# Fitting a nanobody to a DUF1579 protein

The surface covered by this nanobody spans two helices, a short strand and neighbouring loops of a DUF1579 domain-containing protein from Chloroflexota. All structures and binding outcomes here are computed estimates of the interface, and none was checked by experiment.

Target sequence: MSTAEKHAALFAGRWVGETQGYDAPAHIWEITQNGPNLAIDTRWEGESRSMRLHATALADEPAIMLGETKAVLVGAQHFVIRGWDTNDTRGGVGPHYDVVFARPGLAELQSAAMWEAFNAANPLADE

Starting nanobody: QVQLQESGGGLVQPGGSLRLSCAASGTIIEDSVMGWYRQAPGKERELVASIVDEEIKIYAESVEGRFTISRDNVKNTLYLQMNSLKPEDTAMYYCRDNFYDSWGQGTQVTVSS

This is the structural model for those sequences.
Amino acid sequence: MSTAEKHAALFAGRWVGETQGYDAPAHIWEITQNGPNLAIDTRWEGESRSMRLHATALADEPAIMLGETKAVLVGAQHFVIRGWDTNDTRGGVGPHYDVVFARPGLAELQSAAMWEAFNAANPLADE
Amino acid sequence: QVQLQESGGGLVQPGGSLRLSCAASGTIIEDSVMGWYRQAPGKERELVASIVDEEIKIYAESVEGRFTISRDNVKNTLYLQMNSLKPEDTAMYYCRDNFYDSWGQGTQVTVSS
Repeated sequence: MSTAEKHAALFAGRWVGETQGYDAPAHIWEITQNGPNLAIDTRWEGESRSMRLHATALADEPAIMLGETKAVLVGAQHFVIRGWDTNDTRGGVGPHYDVVFARPGLAELQSAAMWEAFNAANPLADE
Repeated sequence: QVQLQESGGGLVQPGGSLRLSCAASGTIIEDSVMGWYRQAPGKERELVASIVDEEIKIYAESVEGRFTISRDNVKNTLYLQMNSLKPEDTAMYYCRDNFYDSWGQGTQVTVSS
């Protein structure tokens, strides 16, 4: 099993995403692995309509790429996406979002603190 | 400021062992995804091992079964135990804190008969 496949495995399963800085429903993601590739069934909490996204794991770090956007594992139960353009797959230009994903359960309560720590550790150049 | 300092490299015969250390300051490595990388002359830097937590450790195929990543949270130090060393393990080895995207300066490992 390649390192990319091993990294992909860390993202498989269910995740609950909290958008930072916005009052929005949670993202509900179900991630299925096929080798280094991932299929992501995504929906808003409380809604039944879902979409499918695709990602590919990187070999040289525990991260996956959604198009040009990187999702980075920041602990066993959390990953972050910074600057995600959720309209990219639709050919539009829209706002960029920061989202922290947690495994369901207790880890969800820690998403805001995890984002604050990550954001402080990785400041953007423009403040 | 996160600072990482590697040590423990050196010259060793094939089949030998070394333990690399990465002393960290400005971060608590217990909370970070950490890794060891290596770069041989004329090659790209490659992942050797990652530790996500004590239950989840990832190894490159070329080192699996021979190398062990670990950390001592009291000393805030990351380790790489390297056993059954081969000449192809010769490289500069780097410690990385993925949470802070920080790198050490490296320690040279040379495996030569």

Residues are numbered sequentially along each chain, not by an antibody scheme. At the start, the binder's CDR2 lay against target K6, H7 and L10 in the first helix. CDR1 met the target strand at V74, while CDR3 reached target E61 in a loop and A117 and F118 in the last helix. Each round altered the working design, the best so far, which was replaced only when predicted binding improved.

## Round 1

Two CDR2 changes, D to I at position 53 and Y to M at position 59, were predicted to impair binding. Position 53 only grazed target A76 either way. Position 59 lost its backbone hydrogen bond to target K6, although neither change could be blamed alone.

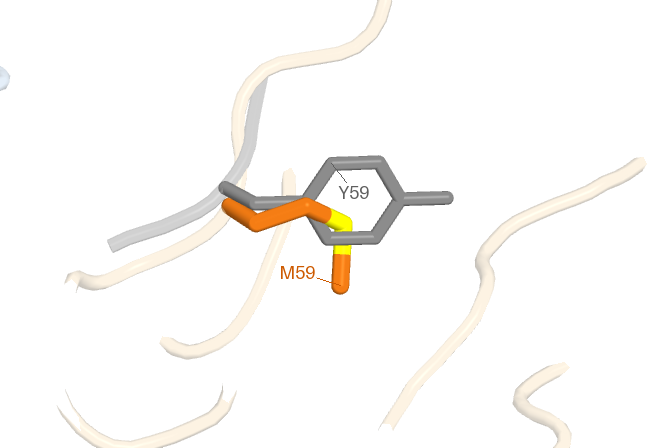
Y to M at position 59, old side chain gray and new orange, with no target residue (blue in other close-ups) near enough to draw. In every panel, a dashed line is a polar contact in that particular model; the text follows the consensus of the predictions, so the two can differ.

## Round 2

With S to R at position 50 and I to F at position 58, computed binding went down sharply. Binder S50 had brushed target H7, and I58 had rested against target K6 and H7. The variant could not be placed reliably, so crowding by the larger side chains was only a possible cause.

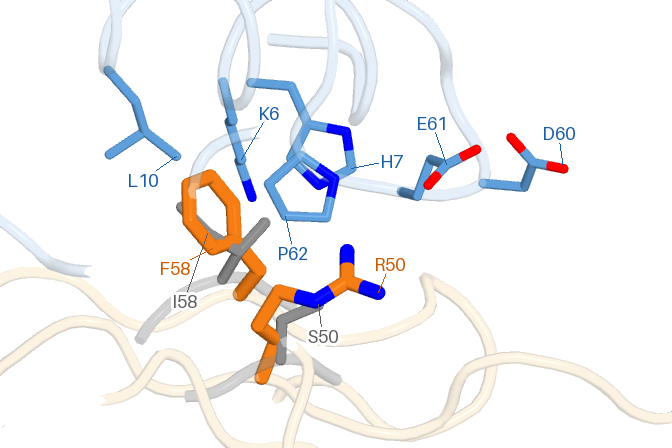
S to R at position 50 and I to F at position 58, with target K6, H7 and P62.

## Round 3

A variant with V to F at position 33, in CDR1, was predicted to bind more weakly. The ring contacted target P62 and L73 instead of V74. Binder L47 also lost target D60, and binder I58 lost target H7, suggesting that the added bulk shifted the nanobody.

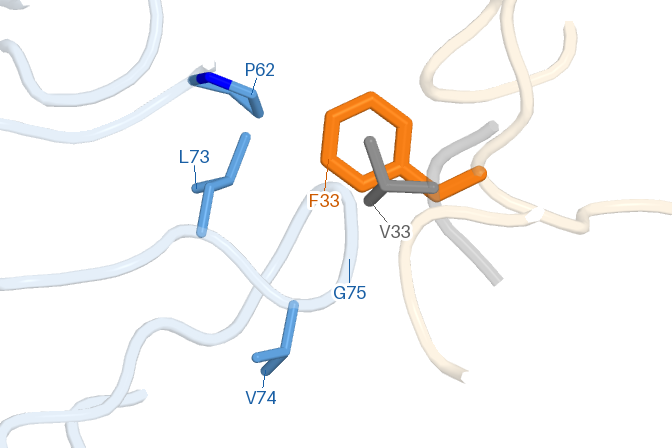
V to F at position 33, with target P62, L73 and V74.

## Round 4

Changing I to Y at both positions 56 and 58 was predicted to impair binding severely. The isoleucines had covered target K6, H7 and L10. No dependable arrangement emerged for the variant, perhaps because this helix face could not accommodate the rings.

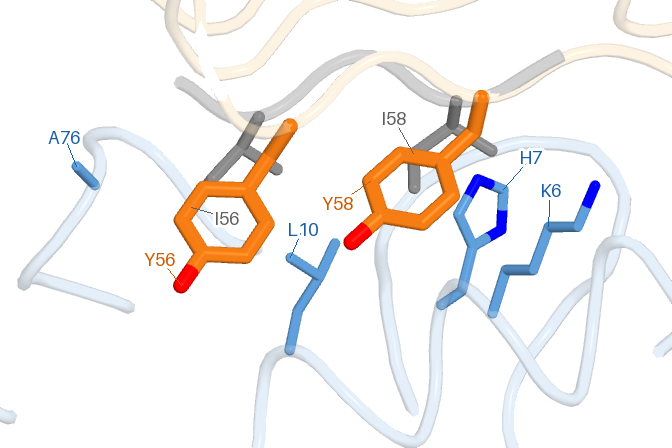
I to Y at positions 56 and 58, with target K6, H7 and L10.

## Round 5

V to L at position 52 and F to D at position 99 together sent computed binding far down. Binder V52 had touched target L73 and A76, while binder F99 had lain among target V74, A117, F118 and A121. A carboxylate may have suited that nonpolar patch poorly, but the modelled complex was too uncertain to tell.

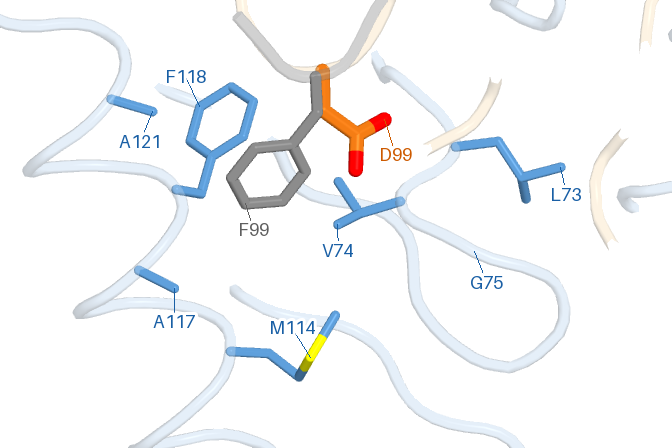
F to D at position 99, with target V74, A117 and F118.

## Round 6

S to V at position 50 was predicted to improve binding and entered the working design. Serine had scarcely reached target H7, whereas valine settled against target P62, a plausible nonpolar match. Binder V33 gained a backbone-to-backbone hydrogen bond with target V74, and binder V52 and I58 reached target L10. These gains apparently outweighed the loss of hydrogen bonds from binder Y37 and Y59 to target D60 and K6.

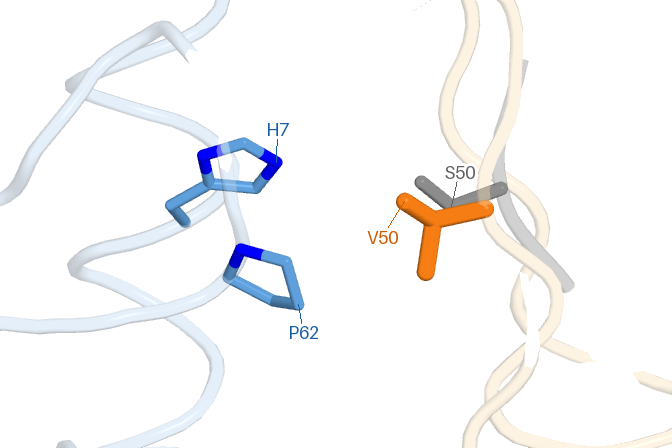
S to V at position 50, with target H7 and P62.

## Round 7

After N to V at position 98, in CDR3, computed binding went down. Asparagine had contacted target V72 and hydrogen-bonded to the backbone of target L73. Valine, whose side chain cannot make that bond, merely skimmed target E61. Binder V33 also lost its backbone bond, and the return of the binder Y37 and Y59 bonds did not compensate.

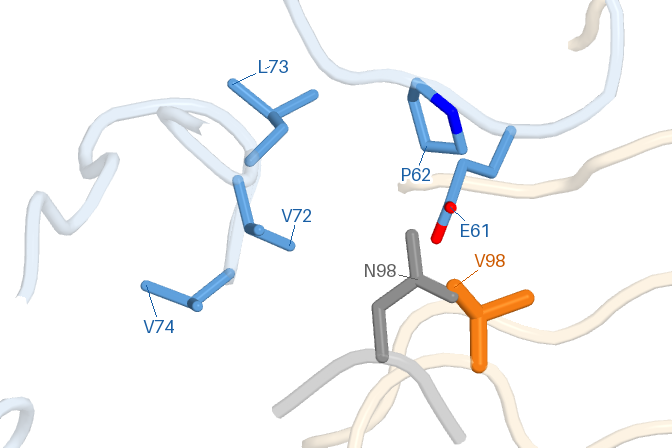
N to V at position 98, with target E61, V72 and L73.

## Round 8

With I to F at position 56, the nanobody was predicted to bind much more weakly. Isoleucine had leaned on target L10, but phenylalanine found no lasting contact. Since both are hydrophobic, shape probably made the difference.

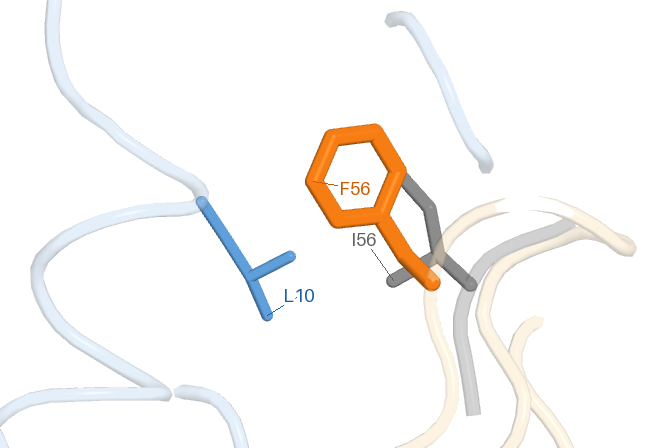
I to F at position 56, with target L10.

## Round 9

Pairing V to P at position 33 with N to Q at position 98 was predicted to impair binding. Proline, which has no backbone NH, lost the bond to target V74. The longer glutamine bonded to target E61 instead of the L73 backbone. Either loss could have loosened the hold on the strand.

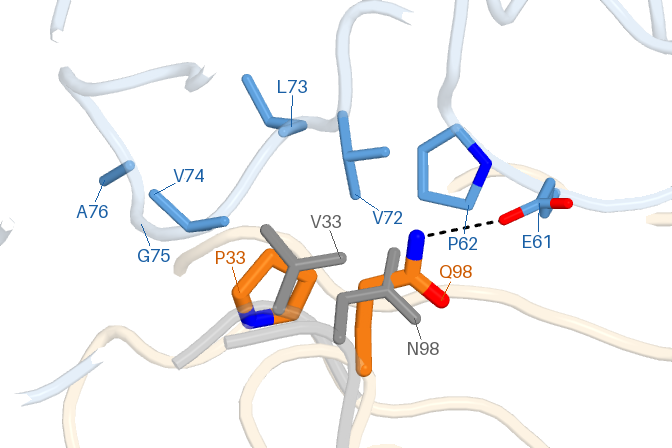
V to P at position 33 and N to Q at position 98, with target E61, L73 and V74.

## Round 10

F to K at position 99 raised computed binding and was carried forward. Lysine kept the contacts with target M114 and A117, presumably through its long hydrocarbon stem, but gave up packing against target V74 and F118. Its backbone bonded to the backbone of target F118 rather than to N122, which may have seated CDR3 better.

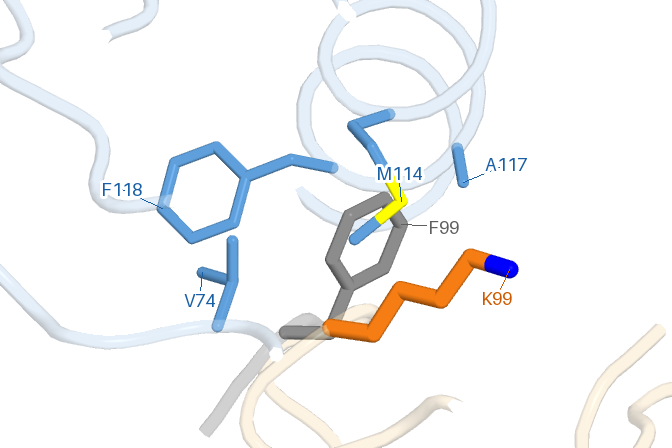
F to K at position 99, with target M114, A117 and F118.

## Round 11

Combining I to F at position 56 with I to N at position 58 was predicted to impair binding greatly. This time binder F56 did touch target L10. Binder N58 left that leucine and formed hydrogen bonds to target H7 and the T3 backbone. The new polar contacts apparently could not replace the fit of the two isoleucines.

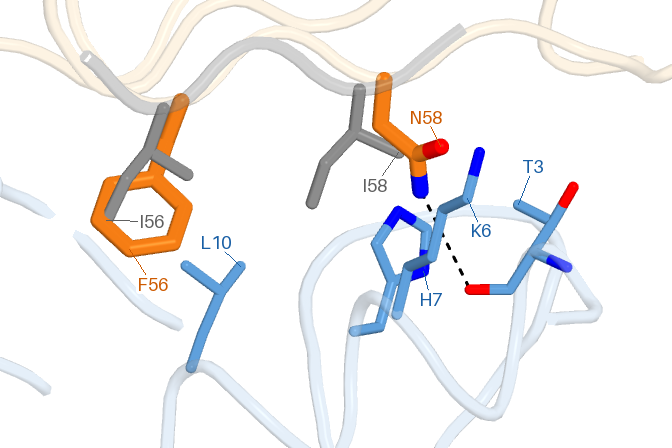
I to F at position 56 and I to N at position 58, with target T3, H7 and L10.

## Round 12

S to T at position 32 lowered computed binding. Serine had only brushed target V74, and threonine brushed V74 and G75. These marginal contacts did not explain the result.

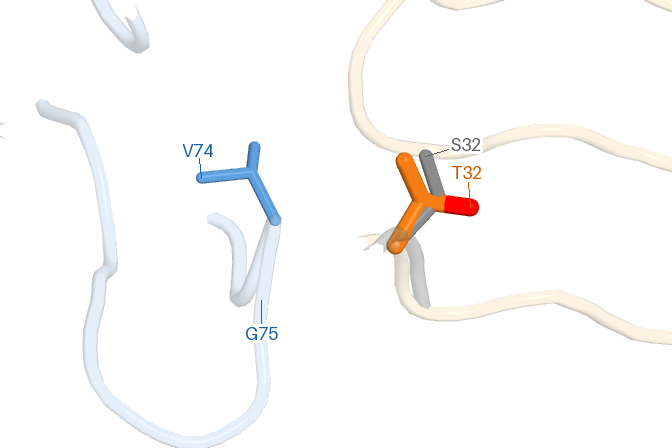
S to T at position 32, with target V74 and G75.

## Round 13

S to D at position 32 left computed binding about the same and was not kept. Aspartate, like serine, hardly met target V74, and a new contact between binder N98 and that valine brought no evident benefit.

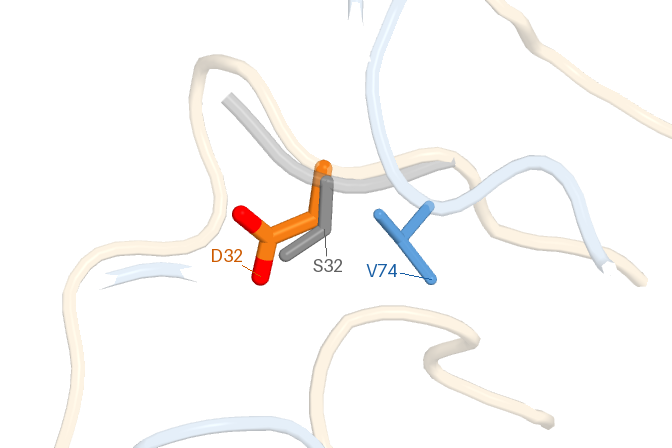
S to D at position 32, with target V74.

## Round 14

With Y to T at position 100 and S to R at position 102, the nanobody was predicted to bind more tightly, and both changes joined the working design. Tyrosine had packed against target A117, whereas threonine only grazed A117 and F118. Position 102 went from a faint touch on target A121 to no stable contact. Binder N98 gained packing against target V72, hinting at an indirect adjustment of CDR3 that could not be credited to either change alone.

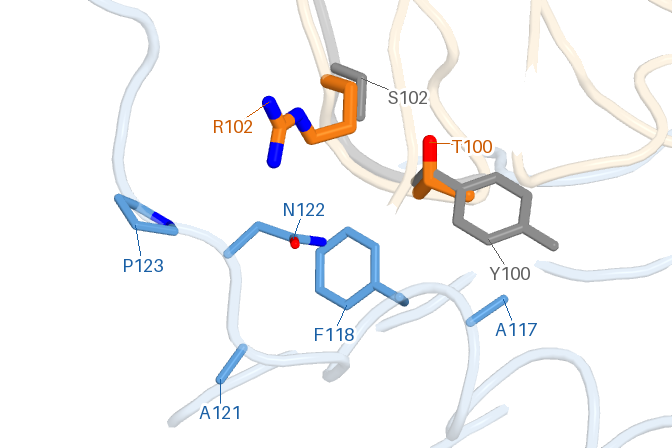
Y to T at position 100 and S to R at position 102, with target A117, F118 and A121.

## Round 15

N to I at position 98 was predicted to impair binding. Isoleucine lay against target P62, abandoning V72 and the L73 backbone. As in round 7, binder V33 lost its bond to target V74, suggesting that asparagine supported both links to the strand.

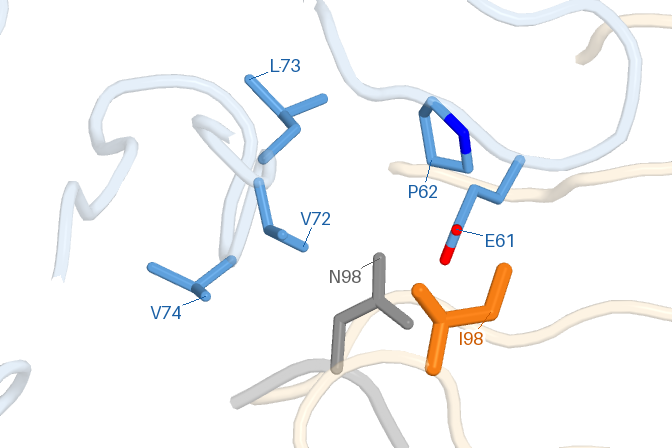
N to I at position 98, with target P62, V72 and L73.

## Round 16

For I to Y at position 58 alone, computed binding went down steeply. Tyrosine retained target K6 and L10 but lost H7, and the salt bridge from binder E64 to target K6 disappeared. The ring probably fitted the helix face poorly.

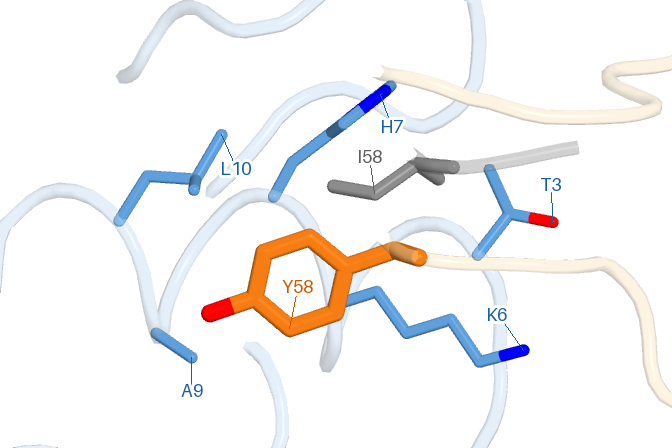
I to Y at position 58, with target K6, H7 and L10.

## Round 17

K to Y at position 99 gave a design predicted to bind more weakly. Tyrosine still touched target M114 and A117 but, like the original phenylalanine, lacked the backbone bond to target F118. This strengthened the inference that the bond underlay lysine's advantage.

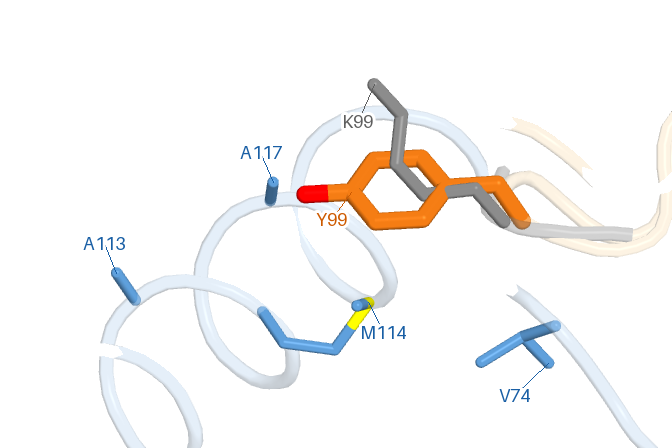
K to Y at position 99, with target M114 and A117.

## Round 18

R to L at position 96 with D to E at position 101 was predicted to impair binding severely. Leucine lost arginine's salt bridge to target E61 and barely reached target P62. Binder E101 still contacted target F118 and gained a salt bridge to target K70, but sat near the like-charged target E61. Binder K99 also lost its backbone bond. Replacing attraction to E61 with repulsion was a likely contributor.

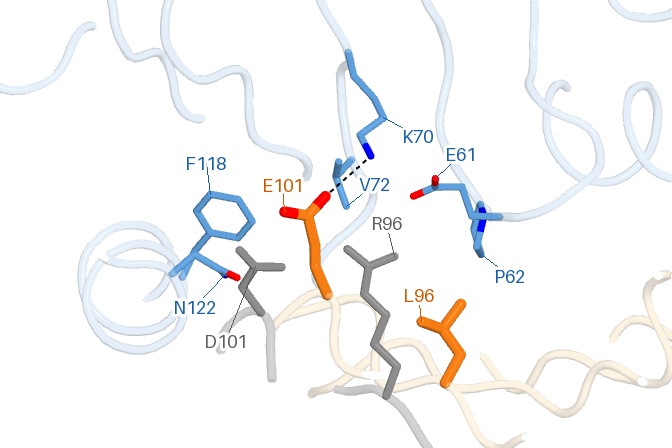
R to L at position 96 and D to E at position 101, with target E61, K70 and F118.

## What this target wants from a binder

The best design came from round 14 and was predicted to bind far more tightly than the start, with a confidently modelled interface. It carried S to V at position 50, F to K at position 99, Y to T at position 100 and S to R at position 102.

Final nanobody: QVQLQESGGGLVQPGGSLRLSCAASGTIIEDSVMGWYRQAPGKERELVAVIVDEEIKIYAESVEGRFTISRDNVKNTLYLQMNSLKPEDTAMYYCRDNKTDRWGQGTQVTVSS

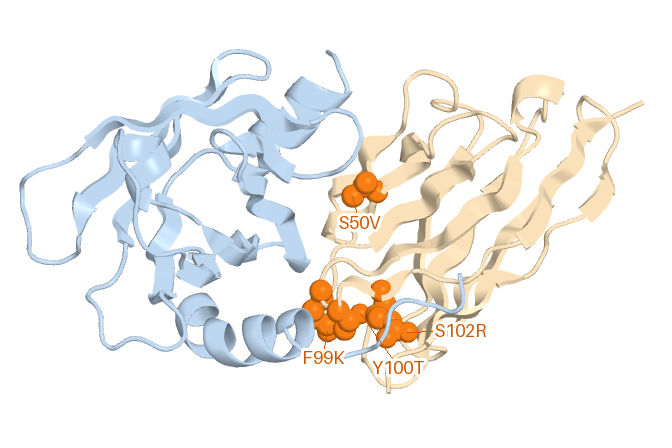
The final complex, with the target pale blue, the binder pale orange and side chains that differ from the start as orange spheres.

Against the target's first helix, the predictions favored branched aliphatic side chains, with binder V52, I56 and I58 gathered around target L10. Nearby, binder V50 supplied a small nonpolar partner for target P62. Along the strand, they favored hydrogen bonds to the target backbone, from binder V33 to V74 and from binder N98 to L73.

At the last helix, the preferred arrangement had binder K99 lying along target M114 and A117 and bonding to the F118 backbone, with binder T100 and R102 supported only as a pair. Salt bridges from binder R96 to target E61 and binder E64 to target K6 provided charge complementarity.

The predictions argued against aromatic rings at binder positions 33, 56, 58 and 99, nonpolar or longer replacements for binder N98, and removing the positive partner of target E61 while bringing an acid close to it.